Researcher: The binder covers a largely helical, aromatic-rich surface of a LAGLIDADG homing endonuclease from Thanatephorus cucumeris.

The target sequence is: MYFKSYSLFCFTELYELFYTASGKKVVPLNIGELLTPIGLAYWIADDGCFCKSSQRVILCTDSFTLKEVNLLLEALNNKWNLESYRVSKGSGYRIVVPRRSLSILQSLLGPIMPPMMLHKVGL

The starting binder, a 67-residue minibinder, is: PPSPFRAILFGIVLEMVERSGDRERKLRILREGLEVFRRIRSEGHSSELLEFFIRYAESEIERLERA

Modelled complex:
Amino acid sequence: MYFKSYSLFCFTELYELFYTASGKKVVPLNIGELLTPIGLAYWIADDGCFCKSSQRVILCTDSFTLKEVNLLLEALNNKWNLESYRVSKGSGYRIVVPRRSLSILQSLLGPIMPPMMLHKVGL
Amino acid sequence: PPSPFRAILFGIVLEMVERSGDRERKLRILREGLEVFRRIRSEGHSSELLEFFIRYAESEIERLERA
Repeated sequence: MYFKSYSLFCFTELYELFYTASGKKVVPLNIGELLTPIGLAYWIADDGCFCKSSQRVILCTDSFTLKEVNLLLEALNNKWNLESYRVSKGSGYRIVVPRRSLSILQSLLGPIMPPMMLHKVGL
Repeated sequence: PPSPFRAILFGIVLEMVERSGDRERKLRILREGLEVFRRIRSEGHSSELLEFFIRYAESEIERLERA
């Protein structure tokens, strides 16, 4: 059960995994254990967009380091076989879920996304 | 700047509440989640989705307290 570790954490400890003492946001090493389908749905709803011409879902990750973007990619790809990749955008990066994985993403998130947000995954 | 943390936390809160069969445990989970969502908001990381997460938790707490 990938949620076994949550029974031992309080939410304040989870907050501290995501923020340094200076208030800077970080990606914890165990992000793959924390990321759920509901979490991904609302992450896309909050920070994602759908490119209609290329049929790709793009997540804005401009504020993260390369190491952090790679941790997020590993989580997405290991958990759901999305074949996600990073692209350079200005001085930062974006995460792309490719056209070939769009149906996987739609099957995973379609049942749980609010109807008004379905367009974010091409539905 | 964008961060997946609030969405990830909301997903965890919902899964833990769903798995709990106990009203008091659901309330504890929701209250602890709500406290962190409010801290995120107070630090200037507000968004329409964060306001939705806060309202959701508040509404669920009220519903469970009346039951």

Modeller: Its first helix lies along target F11, F18, L34, Y42 and W43, its second covers F11 and Y15, and its third meets Y42. Every structure and binding verdict here comes from computation, not experiment. Each candidate is compared with the baseline, the best design so far, and replacements always refer to the binder.

Researcher: What is your verdict on P1L with R19F: tighter, looser or the same?

Modeller: Far looser, by prediction. Binder P1 touches target S63 and makes a backbone hydrogen bond to K25, while binder R19 has no steady contact. The candidate cannot be placed reliably, so contacts cannot explain the loss.

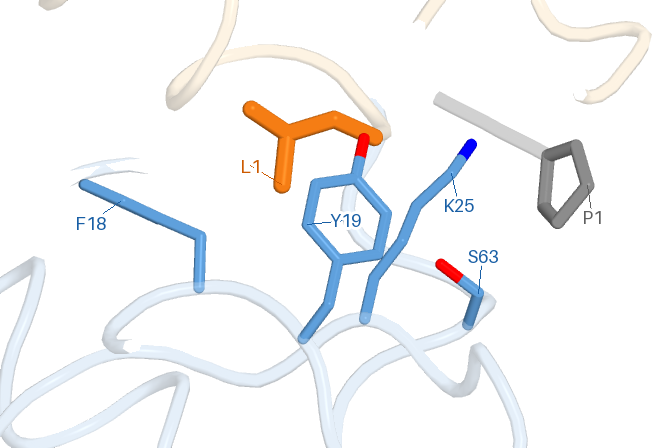
P1L, with the variant laid onto the earlier pose, near target F18, Y19, K25 and S63; old side chains are gray, new ones orange and target residues blue. Each close-up shows one of several predicted models, with close polar atoms joined by dashes; a bond that most other predictions lack is treated as absent in the text.

Researcher: A colleague thinks L9Y with V36T binds more poorly than the baseline. Is that true?

Modeller: Yes, far more poorly in the prediction. Both original residues rest on target F11, and binder V36 also meets Y15. Added hydroxyls may suit this greasy patch badly, but no dependable pose emerges.

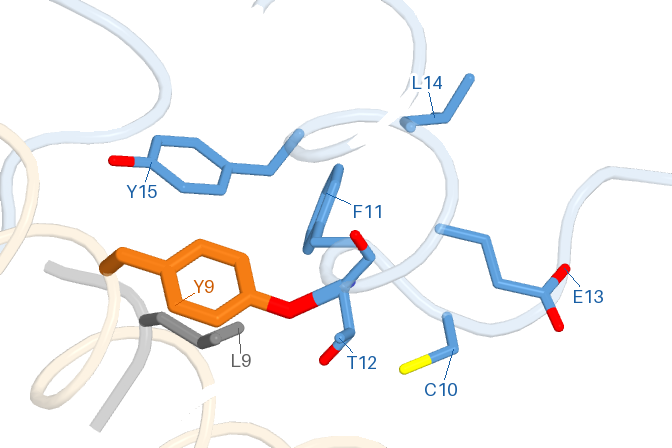
L9Y beside target F11, L14 and Y15.

Researcher: Do F5L, L9Y and H45R together reduce binding?

Modeller: Yes, the predicted drop is large. Binder F5 normally lies against target L14, Y15, F18 and Y19, L9 against F11, and H45 against K25. The new arrangement is too uncertain to single out a cause.

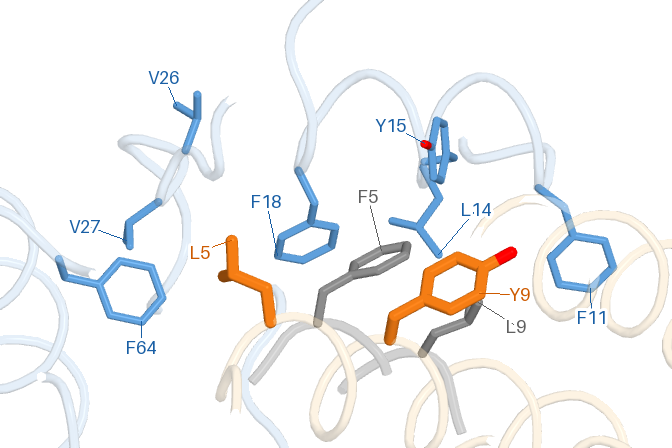
F5L and L9Y near target F11, L14, Y15 and F18.

Researcher: Tighter, looser or unchanged with R6K, A7G and F53L?

Modeller: Much looser, as modelled. Binder K6 keeps the salt bridge to target D46. G7 trades alanine's packing on target Y42 and W43 for a backbone hydrogen bond to D46, and L53 only grazes Y42. The binder shifts, perhaps because the smaller side chains leave those rings poorly covered.

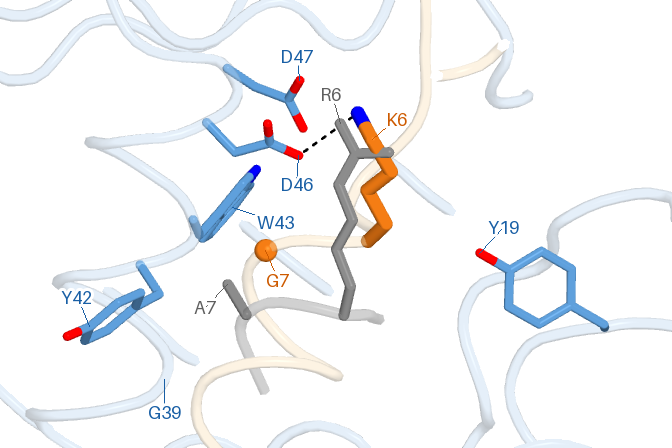
A7G and R6K near target Y42, W43 and D46.

Researcher: Would my colleague be right that P2E with L49M binds more poorly?

Modeller: No, it is predicted to bind more strongly, and becomes the baseline. Binder M49 keeps leucine's contacts with target Y42, A45 and D46. E2 gives up proline's packing on target D47 and C60 and its backbone bond to S63. Meanwhile binder P1 reaches target C60, and binder S47 hydrogen-bonds to D46. That may compensate, but neither replacement earns the credit alone.

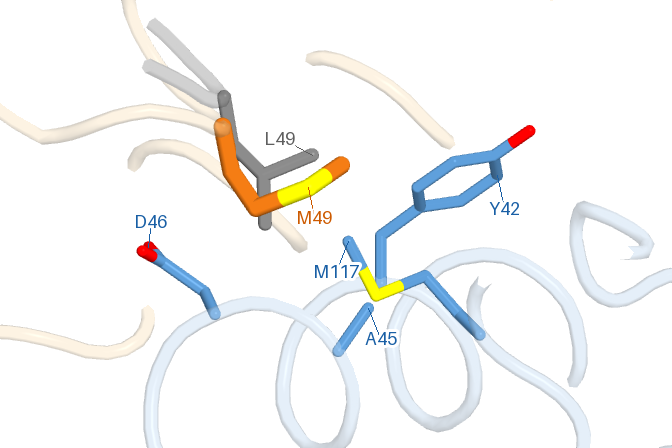
L49M beside target Y42, A45 and D46.

Researcher: Does P1L with R25T weaken binding?

Modeller: Yes, the model has it weaker. Binder L1 moves onto target Y15, F18, Y19 and K25, giving up proline's backbone bond to K25 and packing on C60 and D62. Binder position 25 has no steady contact either way. Extra hydrophobic contact does not guarantee a gain.

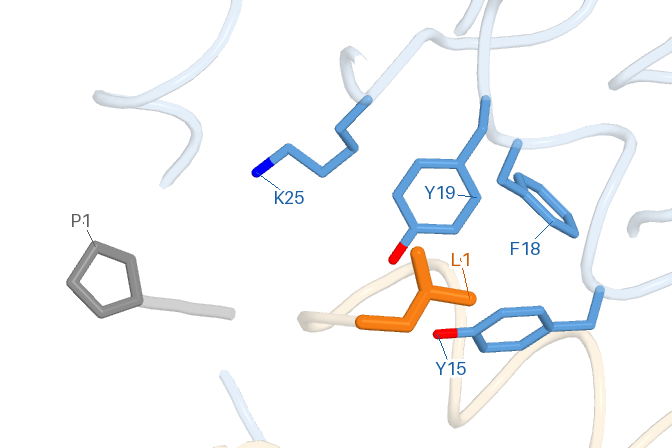
P1L, with the old binder laid onto the new pose, near target Y15, F18, Y19 and K25.

Researcher: Your verdict on G11A, V36E and S47P?

Modeller: Far looser by computation, with no trustworthy placement. Binder G11 skims target T36, I38 and G39, possibly leaving little room for a methyl. V36E puts charge where valine meets target F11 and Y15, and S47P removes a hydroxyl while serine bonds to D46. Any could contribute.

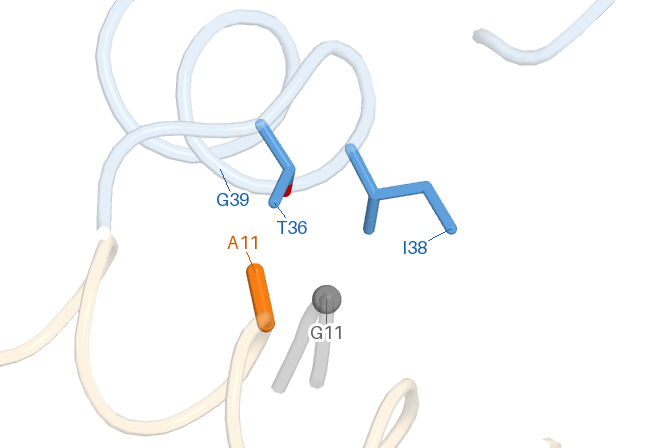
G11A near target T36, I38 and G39.

Researcher: My colleague expects poorer binding from S3Q with S47Y. Do you agree?

Modeller: Yes, the prediction is much poorer. Binder S3 sits against target Y19 and K25, and S47 bonds to D46. Larger residues might crowd these sites, but the pose is too doubtful to tell.

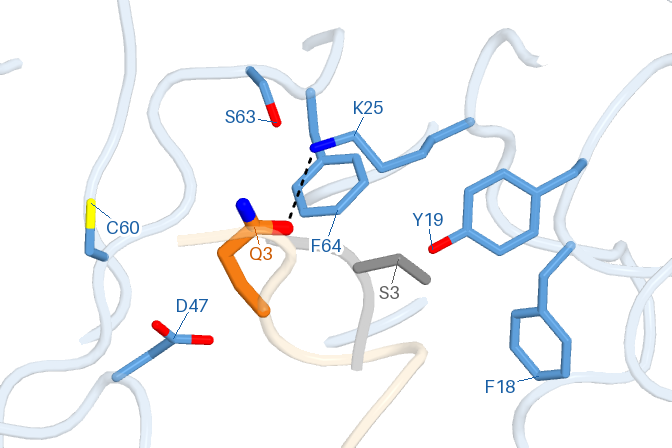
S3Q near target Y19, K25 and D47.

Researcher: Does E2D with F53V cost any binding?

Modeller: Yes, predicted binding falls. Binder E2 brushes target K25, D47 and F64, whereas the shorter D2 brushes only K25. V53 still meets target Y42, plausibly covering less than phenylalanine does. Contacts also rearrange around binder F5, so the cause is unclear.

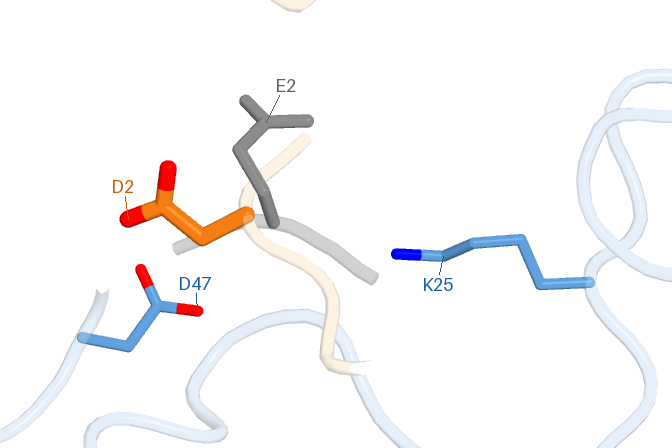
E2D near target K25 and D47.

Researcher: How do you call R6Y, I12M and R25A?

Modeller: Far looser, according to the model. Binder M12 improves on isoleucine's light touch, packing against target Y6, F9, L14 and L34, and position 25 still has no steady partner. However, binder Y6 loses arginine's salt bridge to target D46 and merely grazes Y19 and K25, which may contribute.

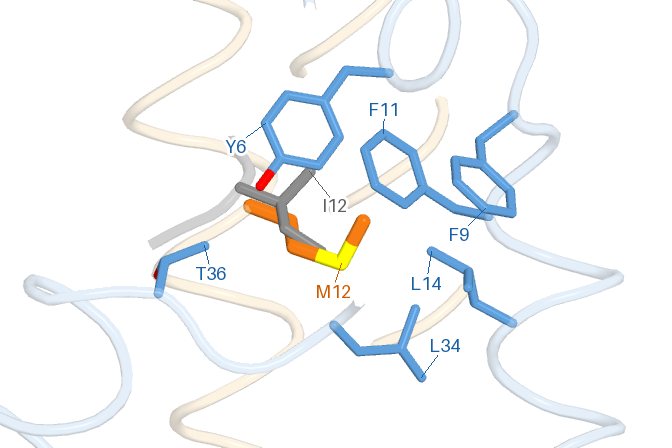
I12M among target Y6, F9, L14 and L34.

Researcher: Is my colleague right to expect poorer binding from P4F, I8V and E43A?

Modeller: No, predicted binding is stronger, and all three carry forward. Binder F4 keeps proline's contacts with target W43 and F64 and adds I31 and L72, so it appears to fill a hydrophobic pocket. V8 keeps target F18 and L34 but loses L35, while A43 loses the hydrogen bond to Y15. Binder S3 also gains a hydrogen bond to target D47. The replacements arrive together, so their shares are unknown.

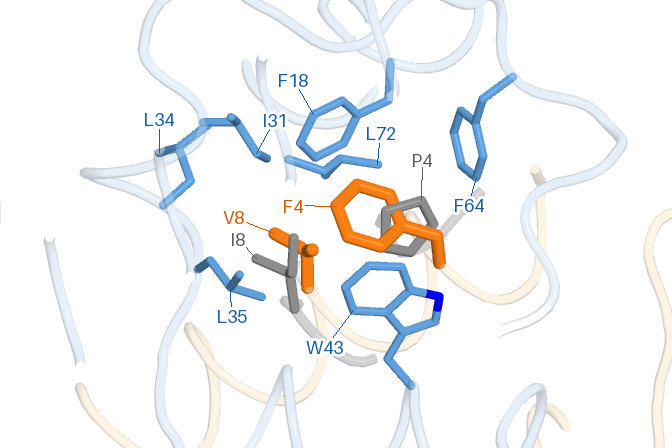
P4F and I8V among target F18, I31, L34, W43, F64 and L72.

Researcher: Does M16R with L30Y reduce binding?

Modeller: No, it increases predicted binding, making this the baseline. Binder M16 touches target F11, while R16 reaches both F9 and F11. Arginine's long chain and flat, charged tip can suit aromatic rings. Binder position 30 has no steady contact before or after, though an indirect effect is possible.

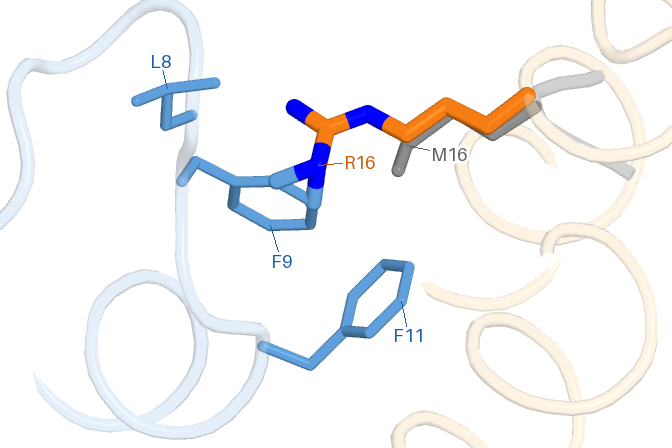
M16R beside target F9 and F11.

Researcher: Tighter, looser or the same for F5L with L9Y?

Modeller: Much looser in the prediction. Binder F5 now contacts target F18, Y19 and V27, whereas L5 meets F18 and K25. Binder L9 contacts target L14 and F18, but Y9 keeps only L14. Binder I12 also loses target L14, suggesting disturbed packing along the helix.

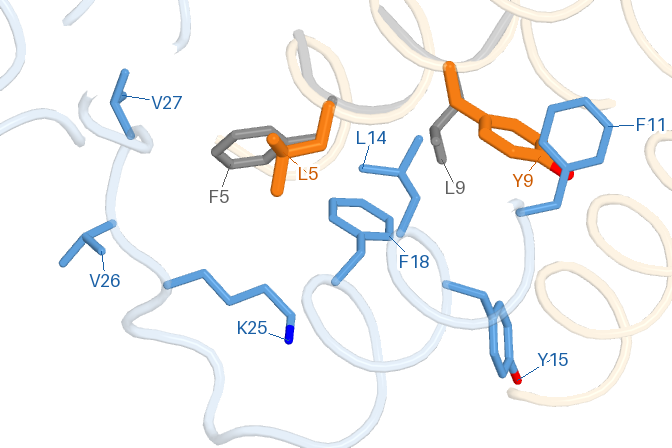
F5L and L9Y near target L14, F18, K25 and V27.

Researcher: My colleague suspects F4L with L27I binds more poorly. Your opinion?

Modeller: The prediction agrees. Binder L4 retains target W43, F64 and L72 but no longer reaches I31, and binder position 27 makes no steady contact either way. This supports the idea that the pocket prefers the larger ring.

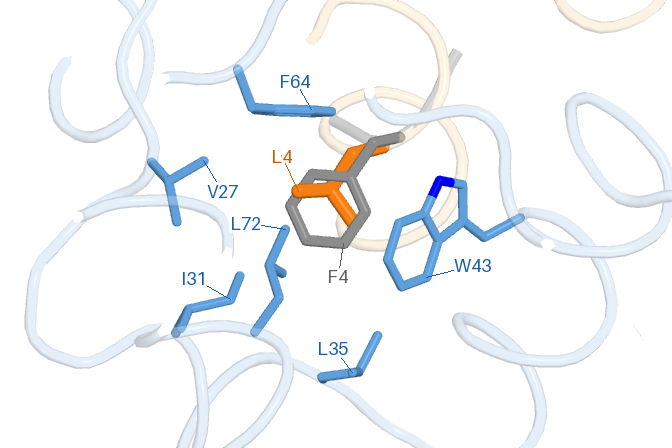
F4L among target I31, W43, F64 and L72.

Researcher: Do P1M, F5L and H45R lower binding?

Modeller: No, predicted binding holds about level, and the baseline stays. Binder M1 extends beyond target F64 to K25, V26 and V27, with a backbone bond to S63. L5 keeps target F18 and Y19, swapping V27 for Y15, and R45 loses histidine's faint contact with K25. Binder R6 loses its salt bridge, so gains and losses may cancel.

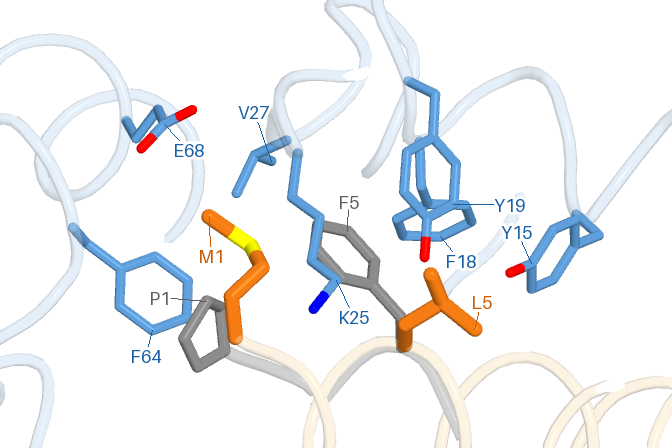
P1M and F5L near target Y15, F18, Y19, K25, V27 and F64.

Researcher: And the verdict on P1M, L9Y and H45R?

Modeller: Far looser, as computed. Binder M1 again bonds to target S63, R45 sits near the like-charged K25, and binder R6 again loses its bridge. Binder Y9 leaves target F18 to pack on F11, L14 and Y15 and hydrogen-bond to their backbone. Having L9Y instead of F5L is the only difference from the previous candidate, which points to tyrosine fitting poorly despite those bonds.

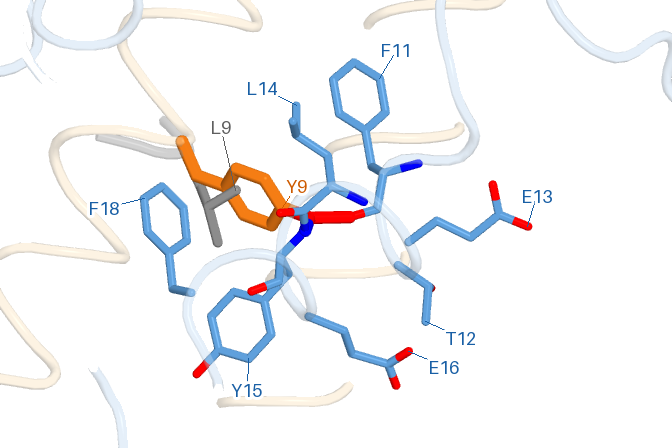
L9Y near target F11, L14, Y15 and F18.

Researcher: Is it true, as my colleague thinks, that F5L, L9Y and Y56I bind more poorly?

Modeller: Yes, far more poorly by prediction. Binder L5 keeps only target F18, while Y9 trades F18 for packing and a backbone bond at Y15. Binder position 56 has no steady contact either way, yet binder F52 loses target Y42 and I29 loses F11. Every candidate with L9Y fares badly, although it never appears alone.

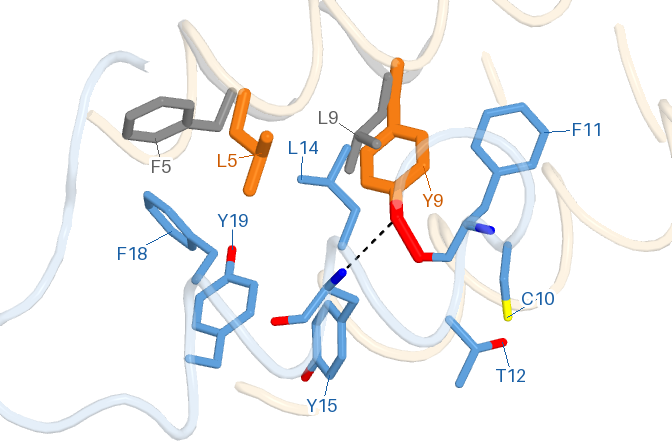
L9Y and F5L near target L14, Y15, F18 and Y19.

Researcher: Which design is best overall?

Modeller: The one carrying P2E, P4F, I8V, M16R, L30Y, E43A and L49M. It has a confidently modelled interface and is predicted to bind far better than the start.

Its sequence is: PESFFRAVLFGIVLERVERSGDRERKLRIYREGLEVFRRIRSAGHSSEMLEFFIRYAESEIERLERA

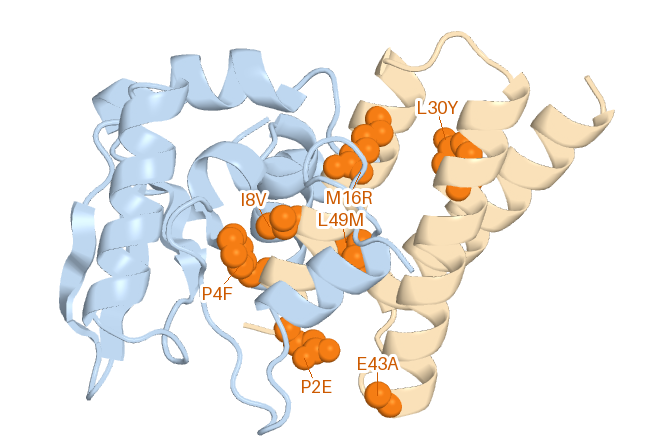
The final complex, with the target pale blue, the binder pale orange and side chains that differ from the start as orange spheres.

Researcher: What does this target want from a binder?

Modeller: The predictions favor a hydrophobic first helix. That means phenylalanine at binder position 4 for the target's I31, W43, F64 and L72 pocket, and aliphatic residues at 8 and 9 against F18. Binder F5 suits that patch too, though leucine is tolerated in one combination. The best design also covers target Y42 with A7, F10, M49, F52 and F53, and target F11 with V13, R16 and V36.

At the rim, it pairs binder E2 with target K25, S3 with D47 and R6 with D46, although one comparable candidate lacks that last bridge.

Above all, the predictions argue against tyrosine at binder position 9. More tentatively, since replacements come in groups, they discourage leucine at 1, shrinking 4, 7 or 53, polar residues at 36, and replacing S47 with proline or tyrosine.